# Side-chain changes in a nanobody designed against a DUF190 protein

The starting design was a nanobody (VHH) modelled against a DUF190 domain-containing protein from Bacteroidota. Residues are numbered sequentially along each chain, not by an antibody scheme.

Target: MLQAQIFIDKDEVFGTQPLYEFIIQFLLKQNVAGATAFRGVIGFGEHHQLKRPDSLFSFDEPPMLITFIDEDEKVTDTLTALRKRVSSGFIVISKVDRFNM

Starting nanobody: QVQLVESVGGLVQPGDSLRLSCAASGPTSDVRAMAWFRQVPGKEREFVSHINRRGNTLYADSVEGRFTISRDSAKRTVYLQMNTLAPEDTAAYYCAASILRPISDDRYELDYSWGQGTLVTVSS

This is the structural model for those sequences.
């Protein structure tokens, strides 16, 4: 099995909707086994500048993490199809085994 | 490293058909899909089609219904059948292999290994 991890900025958009909402609906339409979006509390990227929620100036949001797990070919095909629509974001893949004990 | 060699393209007229092939050599155990991309000079490469190890296919909207990707696993070859060609299909066509590549620890990325490209020209 593979686990995909998709890191995007919370304030990114796709057309008229938040990018994270678009991606979750895309994954649902692709019939992945399940998907979850997590809101980051604090983080940094390539410029090593901390991004945190700031009640006074909310211009730099921490990243969102979207993750899903499925069979190998399902994960790789779904990510390939997603990249036809969305060029932004950082995507990594892990090999995982289901715990059944 | 997997190596990819495309067939010779061609000059054709609108409405014609053309079949491209891509022969793969070297290690293919990490290849997840074979794909075709195309590029018009001055523009970015665009996805055309892919076929995964189970034979499932994906197509760009612009070619769906006209192009067909297939493979011959015994010959390690992937094909692109291009029907009803139009001038907008003129491009350099690239064969690609989608490879699961380690980046650190137990983390991976999908990356493409590319062929050299072959020119297809559709003229009036």
């Amino acid at each position: 099995m593979l686990q995909a991890q998709i890191f995007i900025d919370k304030d990114e958009v796709f057309g008229t909707q938040p990018l994270y909402e678009f991606i979750i609906q895309f994954l649902l339409k692709q019939n992945v086994a399940g998907a979850t979006a997590f809101r980051g509390v604090i983080g940094f990227g390539e410029h090593h500048q901390l991004k945190r929620p700031d009640s006074l100036f909310s211009f730099d949001e921490p990243p969102m993490l979207i993750t899903f797990i499925d069979e190998d070919e399902k994960v790789t095909d779904t990510l390939t199809a997603l990249r036809k629509r969305v060029s932004s974001g950082f995507i990594v893949i892990s090999k995982v085994d289901r715990f059944n004990m | 490293q997997v190596q990819l060699v495309e067939s010779v393209g061609g000059l054709v007229q609108p409405g014609d058909s053309l079949r491209l092939s891509c022969a793969a050599s070297g290690p293919t155990s990490d290849v997840r899909a074979m794909a075709w991309f195309r590029q018009v000079p001055g523009k970015e490469r665009e996805f055309v089609s892919h076929i995964n190890r189970r034979g499932n296919t994906l197509y760009a909207d612009s070619v769906e219904g006209r192009f067909t990707i297939s493979r011959d696993s015994a010959k390690r070859t992937v094909y692109l059948q291009m029907n009803t060609l139009a001038p907008e299909d003129t491009a350099a066509y690239y064969c690609a292999a989608s490879i699961l590549r380690p980046i650190s620890d137990d983390r991976y990325e999908l990356d493409y290994s590319w062929g050299q490209g072959t020119l297809v020209t559709v003229s009036s």

The nanobody lay across a helix and a strand of the target. Its CDR2 covered the helix, with His50 and Asn52 hydrogen bonding to target Asp77, while framework Phe47 rested against target Lys84. In CDR3, Tyr108 paired backbone to backbone with strand residue Ile93, which the nanobody's Leu100 and Leu110 also contacted.

Nothing was measured in the lab: every structure was predicted, and every effect was judged from the computed interface. Each trial changed the best design so far, called the parent sequence.

## 1. Arg32Tyr and Arg54Lys

This pair came out far ahead in the prediction. In CDR1, Arg32 had formed a salt bridge with target Asp72 but sat near the like-charged Lys95. Tyr32 instead packed against target Asp72 and Thr76, plausibly relieving repulsion while covering the helix. Lys54 in CDR2 kept the arginine's contact with target Glu73, and the nanobody's Leu100 gained one with target Leu2. Both changes were carried forward.

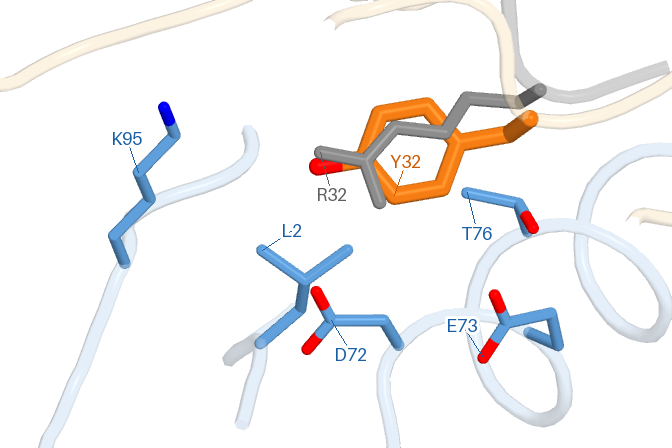
Arg32Tyr, with the old side chain in gray, the new one in orange, and target Leu2, Asp72, Glu73, Thr76 and Lys95 in blue. In every panel, a dashed line is a polar contact in that particular model; the text follows the consensus of the predictions, so the two can differ.

## 2. Asp106Gly and Arg107Val

The calculation favored these CDR3 changes. Both old residues had hydrogen bonded to target Ser94. Gly106 only grazed the strand, but Val107 settled against target Val92, and the nanobody's Tyr32 gained a hydrogen bond to target Asp72. Nonpolar contact may suit this stretch of strand better than charged side chains. This became the parent sequence.

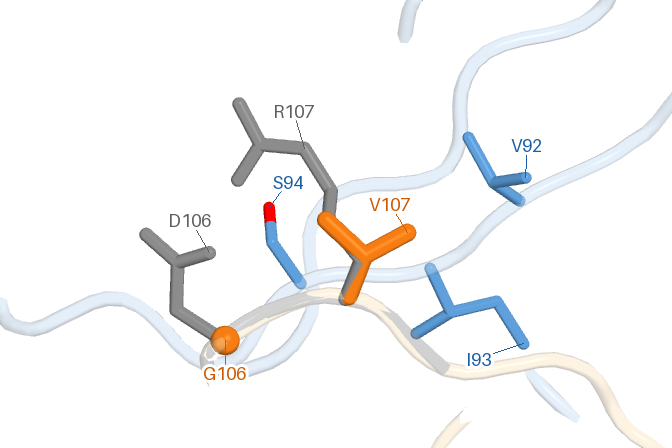
Arg107Val and Asp106Gly beside target Val92, Ile93 and Ser94.

## 3. Tyr32Asn and Gly106Ala

Together, these were expected to hurt badly. The shorter Asn32 still touched target Thr76 but lost both packing and hydrogen bonding with Asp72. The nanobody's Arg53 also lost its salt bridges to target Asp72 and Glu73. Ala106 remained peripheral, so the damage probably lay at the helix's acidic end.

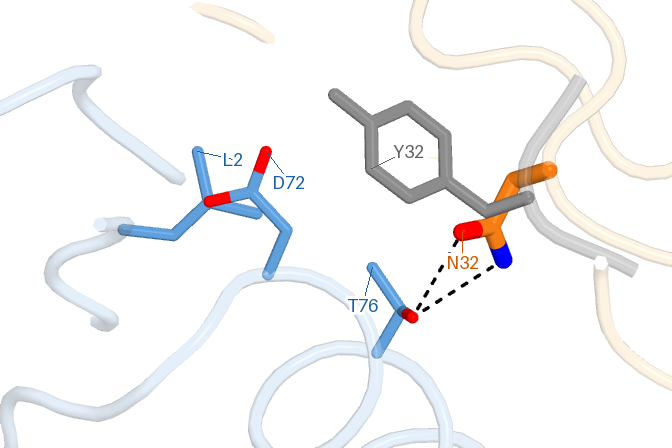
Tyr32Asn with target Leu2, Asp72 and Thr76.

## 4. Arg53Trp and Val107Glu

The variant fell far behind in the prediction and had no reliable docking position. Tryptophan could not replace the salt bridges from Arg53 to target Asp72 and Glu73, and glutamate put a charge where Val107 had met target Val92. Either could have been responsible.

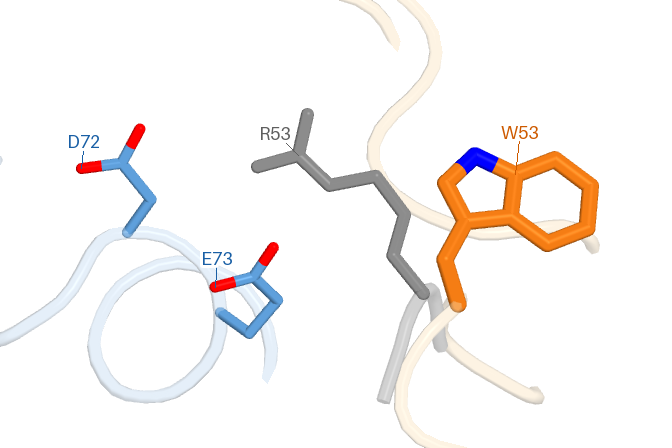
Arg53Trp with target Asp72 and Glu73.

## 5. Leu58Pro and Tyr108Gln

The calculation strongly disfavored this combination. Gln108 preserved the backbone bond and packing with target Ile93 but lost the ring's contact with Lys95. In CDR2, position 58 only brushed target Lys84 before and after, though proline may have strained the nanobody's backbone.

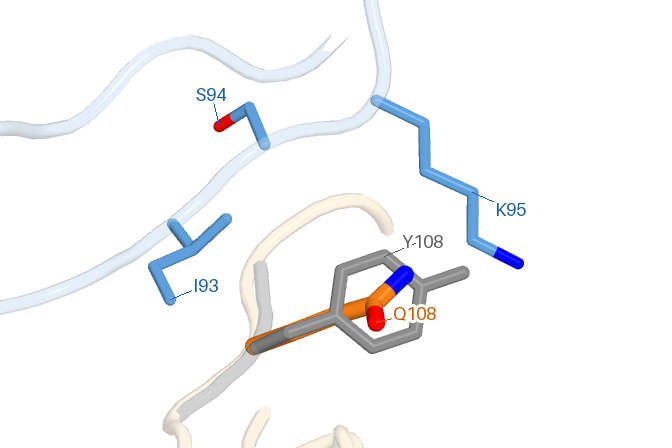
Tyr108Gln against target Ile93, Ser94 and Lys95.

## 6. Asp30Gln and Asn52Tyr

These changes came out far behind, and the model could not place the nanobody with confidence. Asp30 in CDR1 had hardly reached target Lys95, whereas Asn52 had packed against target Glu73 and Asp77 and hydrogen bonded to the latter. A bulky ring in that close polar site seems the likelier cause.

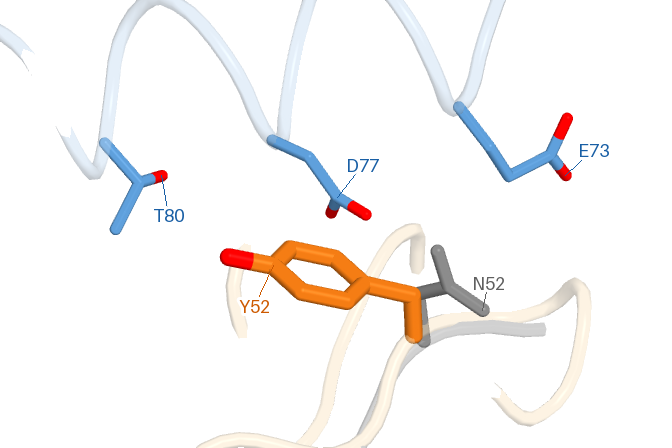
Asn52Tyr, laid onto the earlier design's pose, with target Glu73, Asp77 and Thr80.

## 7. Tyr108Lys and Leu110Tyr

This CDR3 pair was expected to hurt greatly, and its placement was uncertain. Lysine brought a positive charge to where Tyr108 had lain against target Ile93 and Lys95, inviting repulsion. Tyrosine may also have been too broad for the spot Leu110 occupied beside target Thr76.

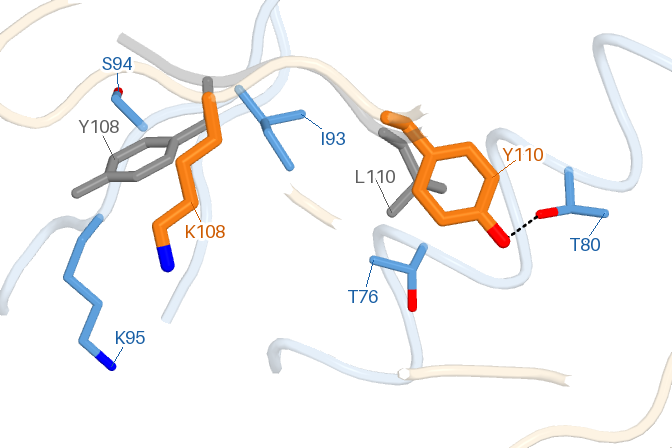
Leu110Tyr and Tyr108Lys with target Thr76, Thr80, Ile93, Ser94 and Lys95.

## 8. Asn56Asp and Val107Gly

The prediction put this variant well behind the parent sequence. Asn56 in CDR2 had only skirted target Asp77, and aspartate there set two negative charges close together. Gly107 gave up the packing against target Val92. Repulsion and lost nonpolar contact may both have contributed.

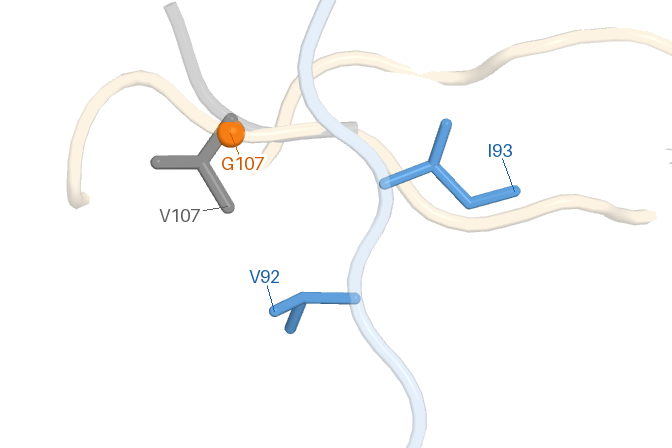
Val107Gly beside target Val92 and Ile93.

## 9. Leu100Phe and Ile103Arg

Heavily disfavored by the calculation, these CDR3 changes left no dependable binding arrangement. Leu100 had fitted against target Leu2 and Ile93, while Ile103 lay at the fringe of target Val92. Extra bulk at the first site or charge at the second might have disturbed this nonpolar patch.

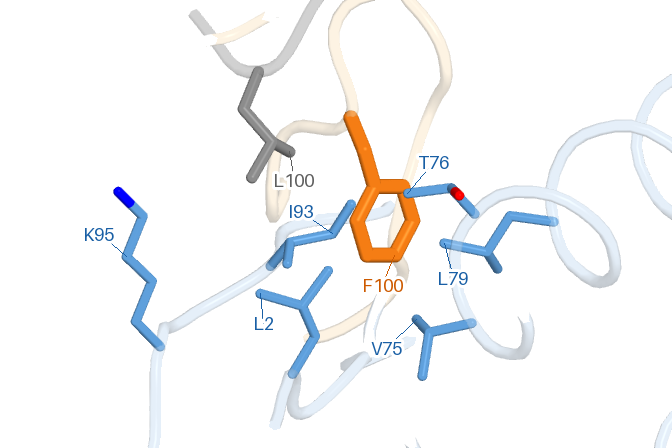
Leu100Phe, laid onto the earlier design's pose, among target Leu2, Val75, Thr76, Leu79, Ile93 and Lys95.

## 10. Asn52Pro and Tyr108Thr

A large setback was predicted, with no trustworthy model of the complex. Proline removed the amide that Asn52 had offered target Asp77, and threonine lacked the ring that Tyr108 had laid over target Ile93 and Lys95. The pair may have loosened the hold on helix and strand at once.

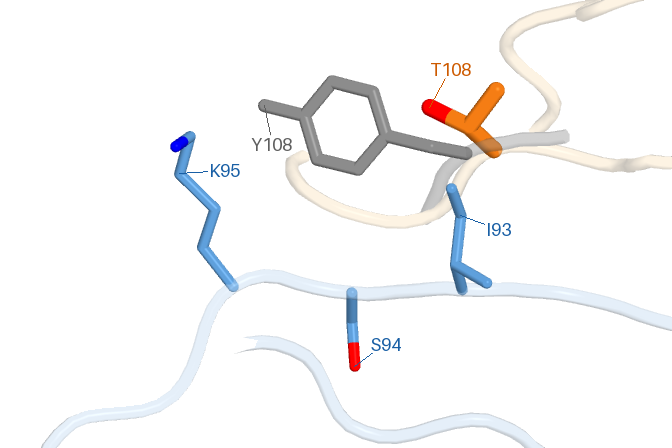
Tyr108Thr with target Ile93, Ser94 and Lys95.

## 11. Lys54Arg and Tyr108Gln

These also came out far behind, without a settled position on the target. In the parent sequence, Lys54 formed a salt bridge with target Glu71 and packed against Glu73. Arginine kept the charge and had been accommodated in the starting design, so suspicion fell mainly on losing the Tyr108 ring, as in trial 5.

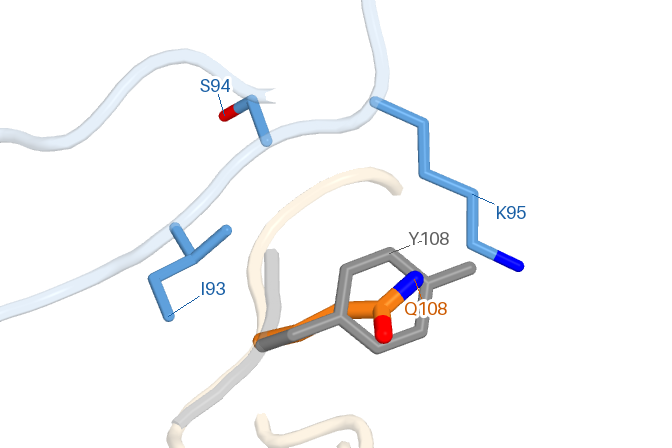
Tyr108Gln near target Ile93, Ser94 and Lys95.

## 12. Tyr32Phe and Leu100Phe

The calculation disfavored this pair. Lacking the hydroxyl, Phe32 kept target Thr76 but lost Asp72, and the nanobody's Arg53 again lost both salt bridges. Phe100 retained target Leu2 and Ile93 and added Thr76, while the nanobody's Leu110 reached target Leu79 and Ile93. The extra packing apparently did not repay the lost polar contacts.

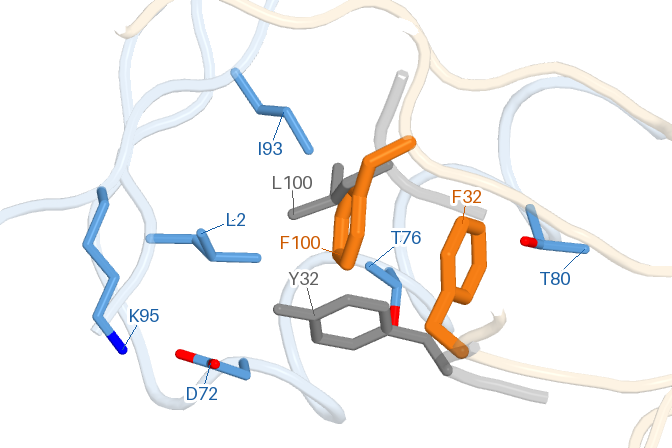
Leu100Phe and Tyr32Phe with target Leu2, Asp72, Thr76, Thr80, Ile93 and Lys95.

## 13. Val107Thr and Tyr108His

The two changes were expected to hurt substantially. Yet Thr107 still met target Val92, and His108 kept the backbone bond to target Ile93 and the packing on Ile93 and Lys95. The contacts did not explain the result, although both replacements were more polar.

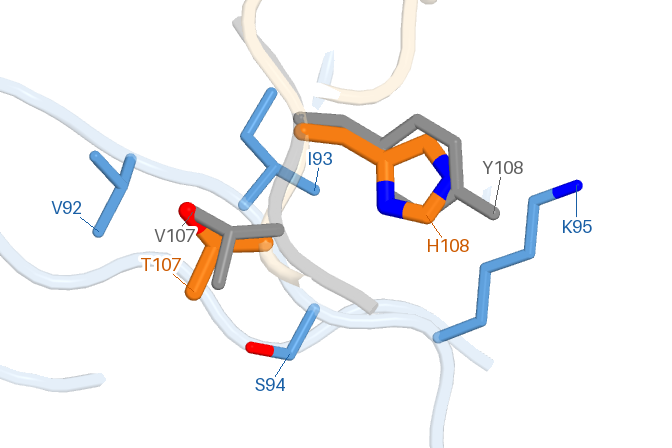
Tyr108His and Val107Thr along target Val92, Ile93, Ser94 and Lys95.

## 14. Val107Pro and Tyr108Leu

This variant trailed far behind in the prediction. Pro107 and Leu108 kept the same partners on the target strand, including the backbone bond to Ile93, so the contacts again offered no explanation. Proline may have constrained the loop, or leucine may have fitted less well than a broad, flat ring.

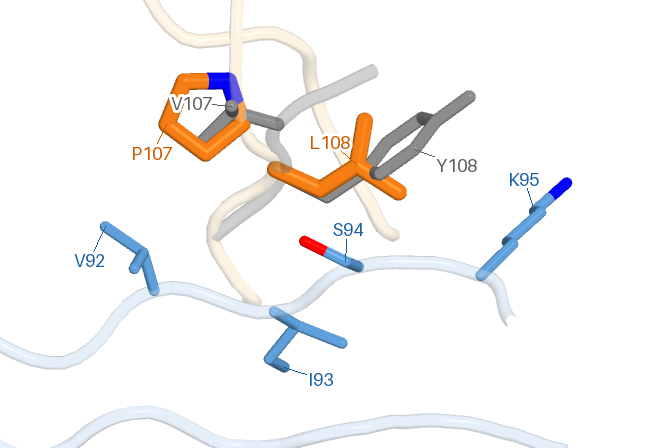
Tyr108Leu and Val107Pro along target Val92, Ile93, Ser94 and Lys95.

## 15. Ser98Leu and Leu110Met

These CDR3 changes came out ahead in the prediction. Leu110 had packed only against target Thr76, while the longer, flexible Met110 also reached Leu79 and Ile93, spanning helix and strand. Ser98 had made no consistent contact, and Leu98 lightly touched target Thr76 and Thr80. The nanobody's Phe47 and His50 gained packing on target Thr80 and Asp77, respectively. Fuller packing plausibly outweighed the loss of the hydrogen bond from Tyr32 to target Asp72. Both changes entered the parent sequence.

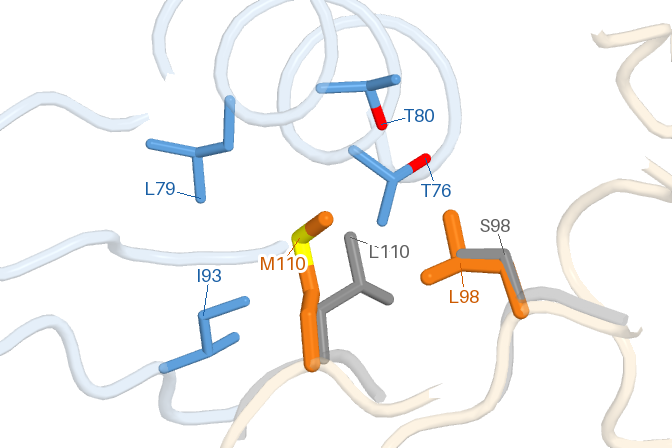
Leu110Met and Ser98Leu with target Thr76, Leu79, Thr80 and Ile93.

## 16. Leu58Gly and Tyr59His

The calculation disfavored this pair. Leu58 had rested on target Thr80, and Tyr59 had made a backbone hydrogen bond with target Lys84. Neither replacement held a lasting contact. The nanobody's His50 also let go of target Asp77, and its Phe47 of Thr80, suggesting that this edge had loosened from the helix.

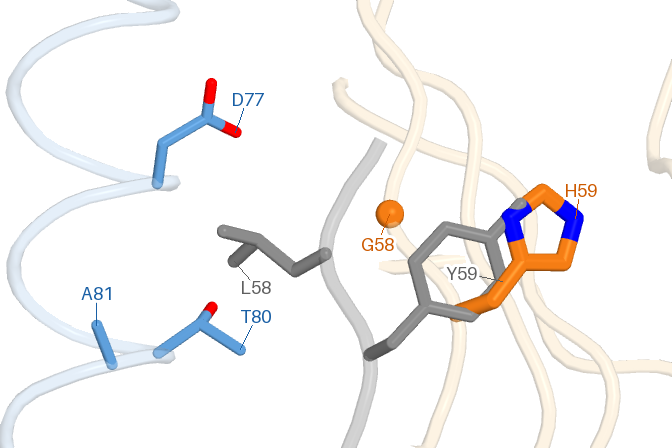
Leu58Gly and Tyr59His with target Asp77, Thr80 and Ala81.

## The resulting design and the target's preferences

The best design came from trial 15 and carried Arg32Tyr, Arg54Lys, Ser98Leu, Asp106Gly, Arg107Val and Leu110Met. It came out far ahead of the start, with a confidently predicted interface.

Final nanobody: QVQLVESVGGLVQPGDSLRLSCAASGPTSDVYAMAWFRQVPGKEREFVSHINRKGNTLYADSVEGRFTISRDSAKRTVYLQMNTLAPEDTAAYYCAALILRPISDGVYEMDYSWGQGTLVTVSS

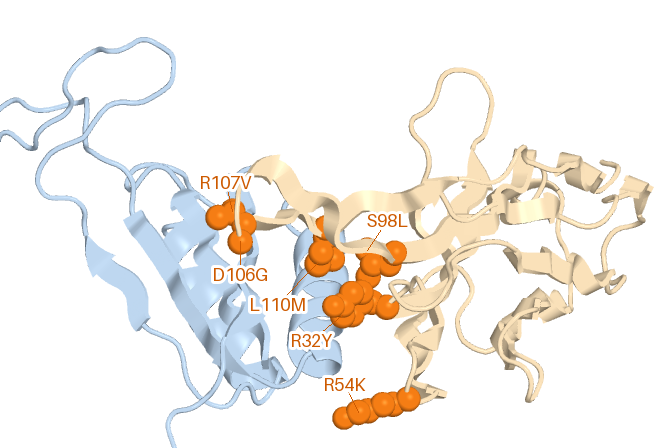
The final complex, with the target in pale blue, the nanobody in pale orange, and side chains that differ from the start as orange spheres.

Because changes came in pairs, preferences at single positions remain inferences. Along the target helix, the predictions favored a nanobody with Tyr32 over Asp72 and Thr76, positively charged Arg53 facing Asp72 and Glu73, and compact hydrogen bonders, His50 and Asn52, at Asp77. Its Phe47, Leu58 and Tyr59 held the far end, around target Thr80 and Lys84.

On the strand side, they favored nonpolar nanobody residues: Leu100 against target Leu2 and Ile93, Val107 against Val92, and Met110 reaching Thr76, Leu79 and Ile93. Every variant that replaced the nanobody's Tyr108 fell far behind, even when the backbone pairing survived.

The predictions argued against placing like charges near target Asp77 or Lys95, putting bulk or proline at nanobody position 52, stripping the side chain from position 58 or 107, and giving up the Arg53 salt bridges for extra packing elsewhere.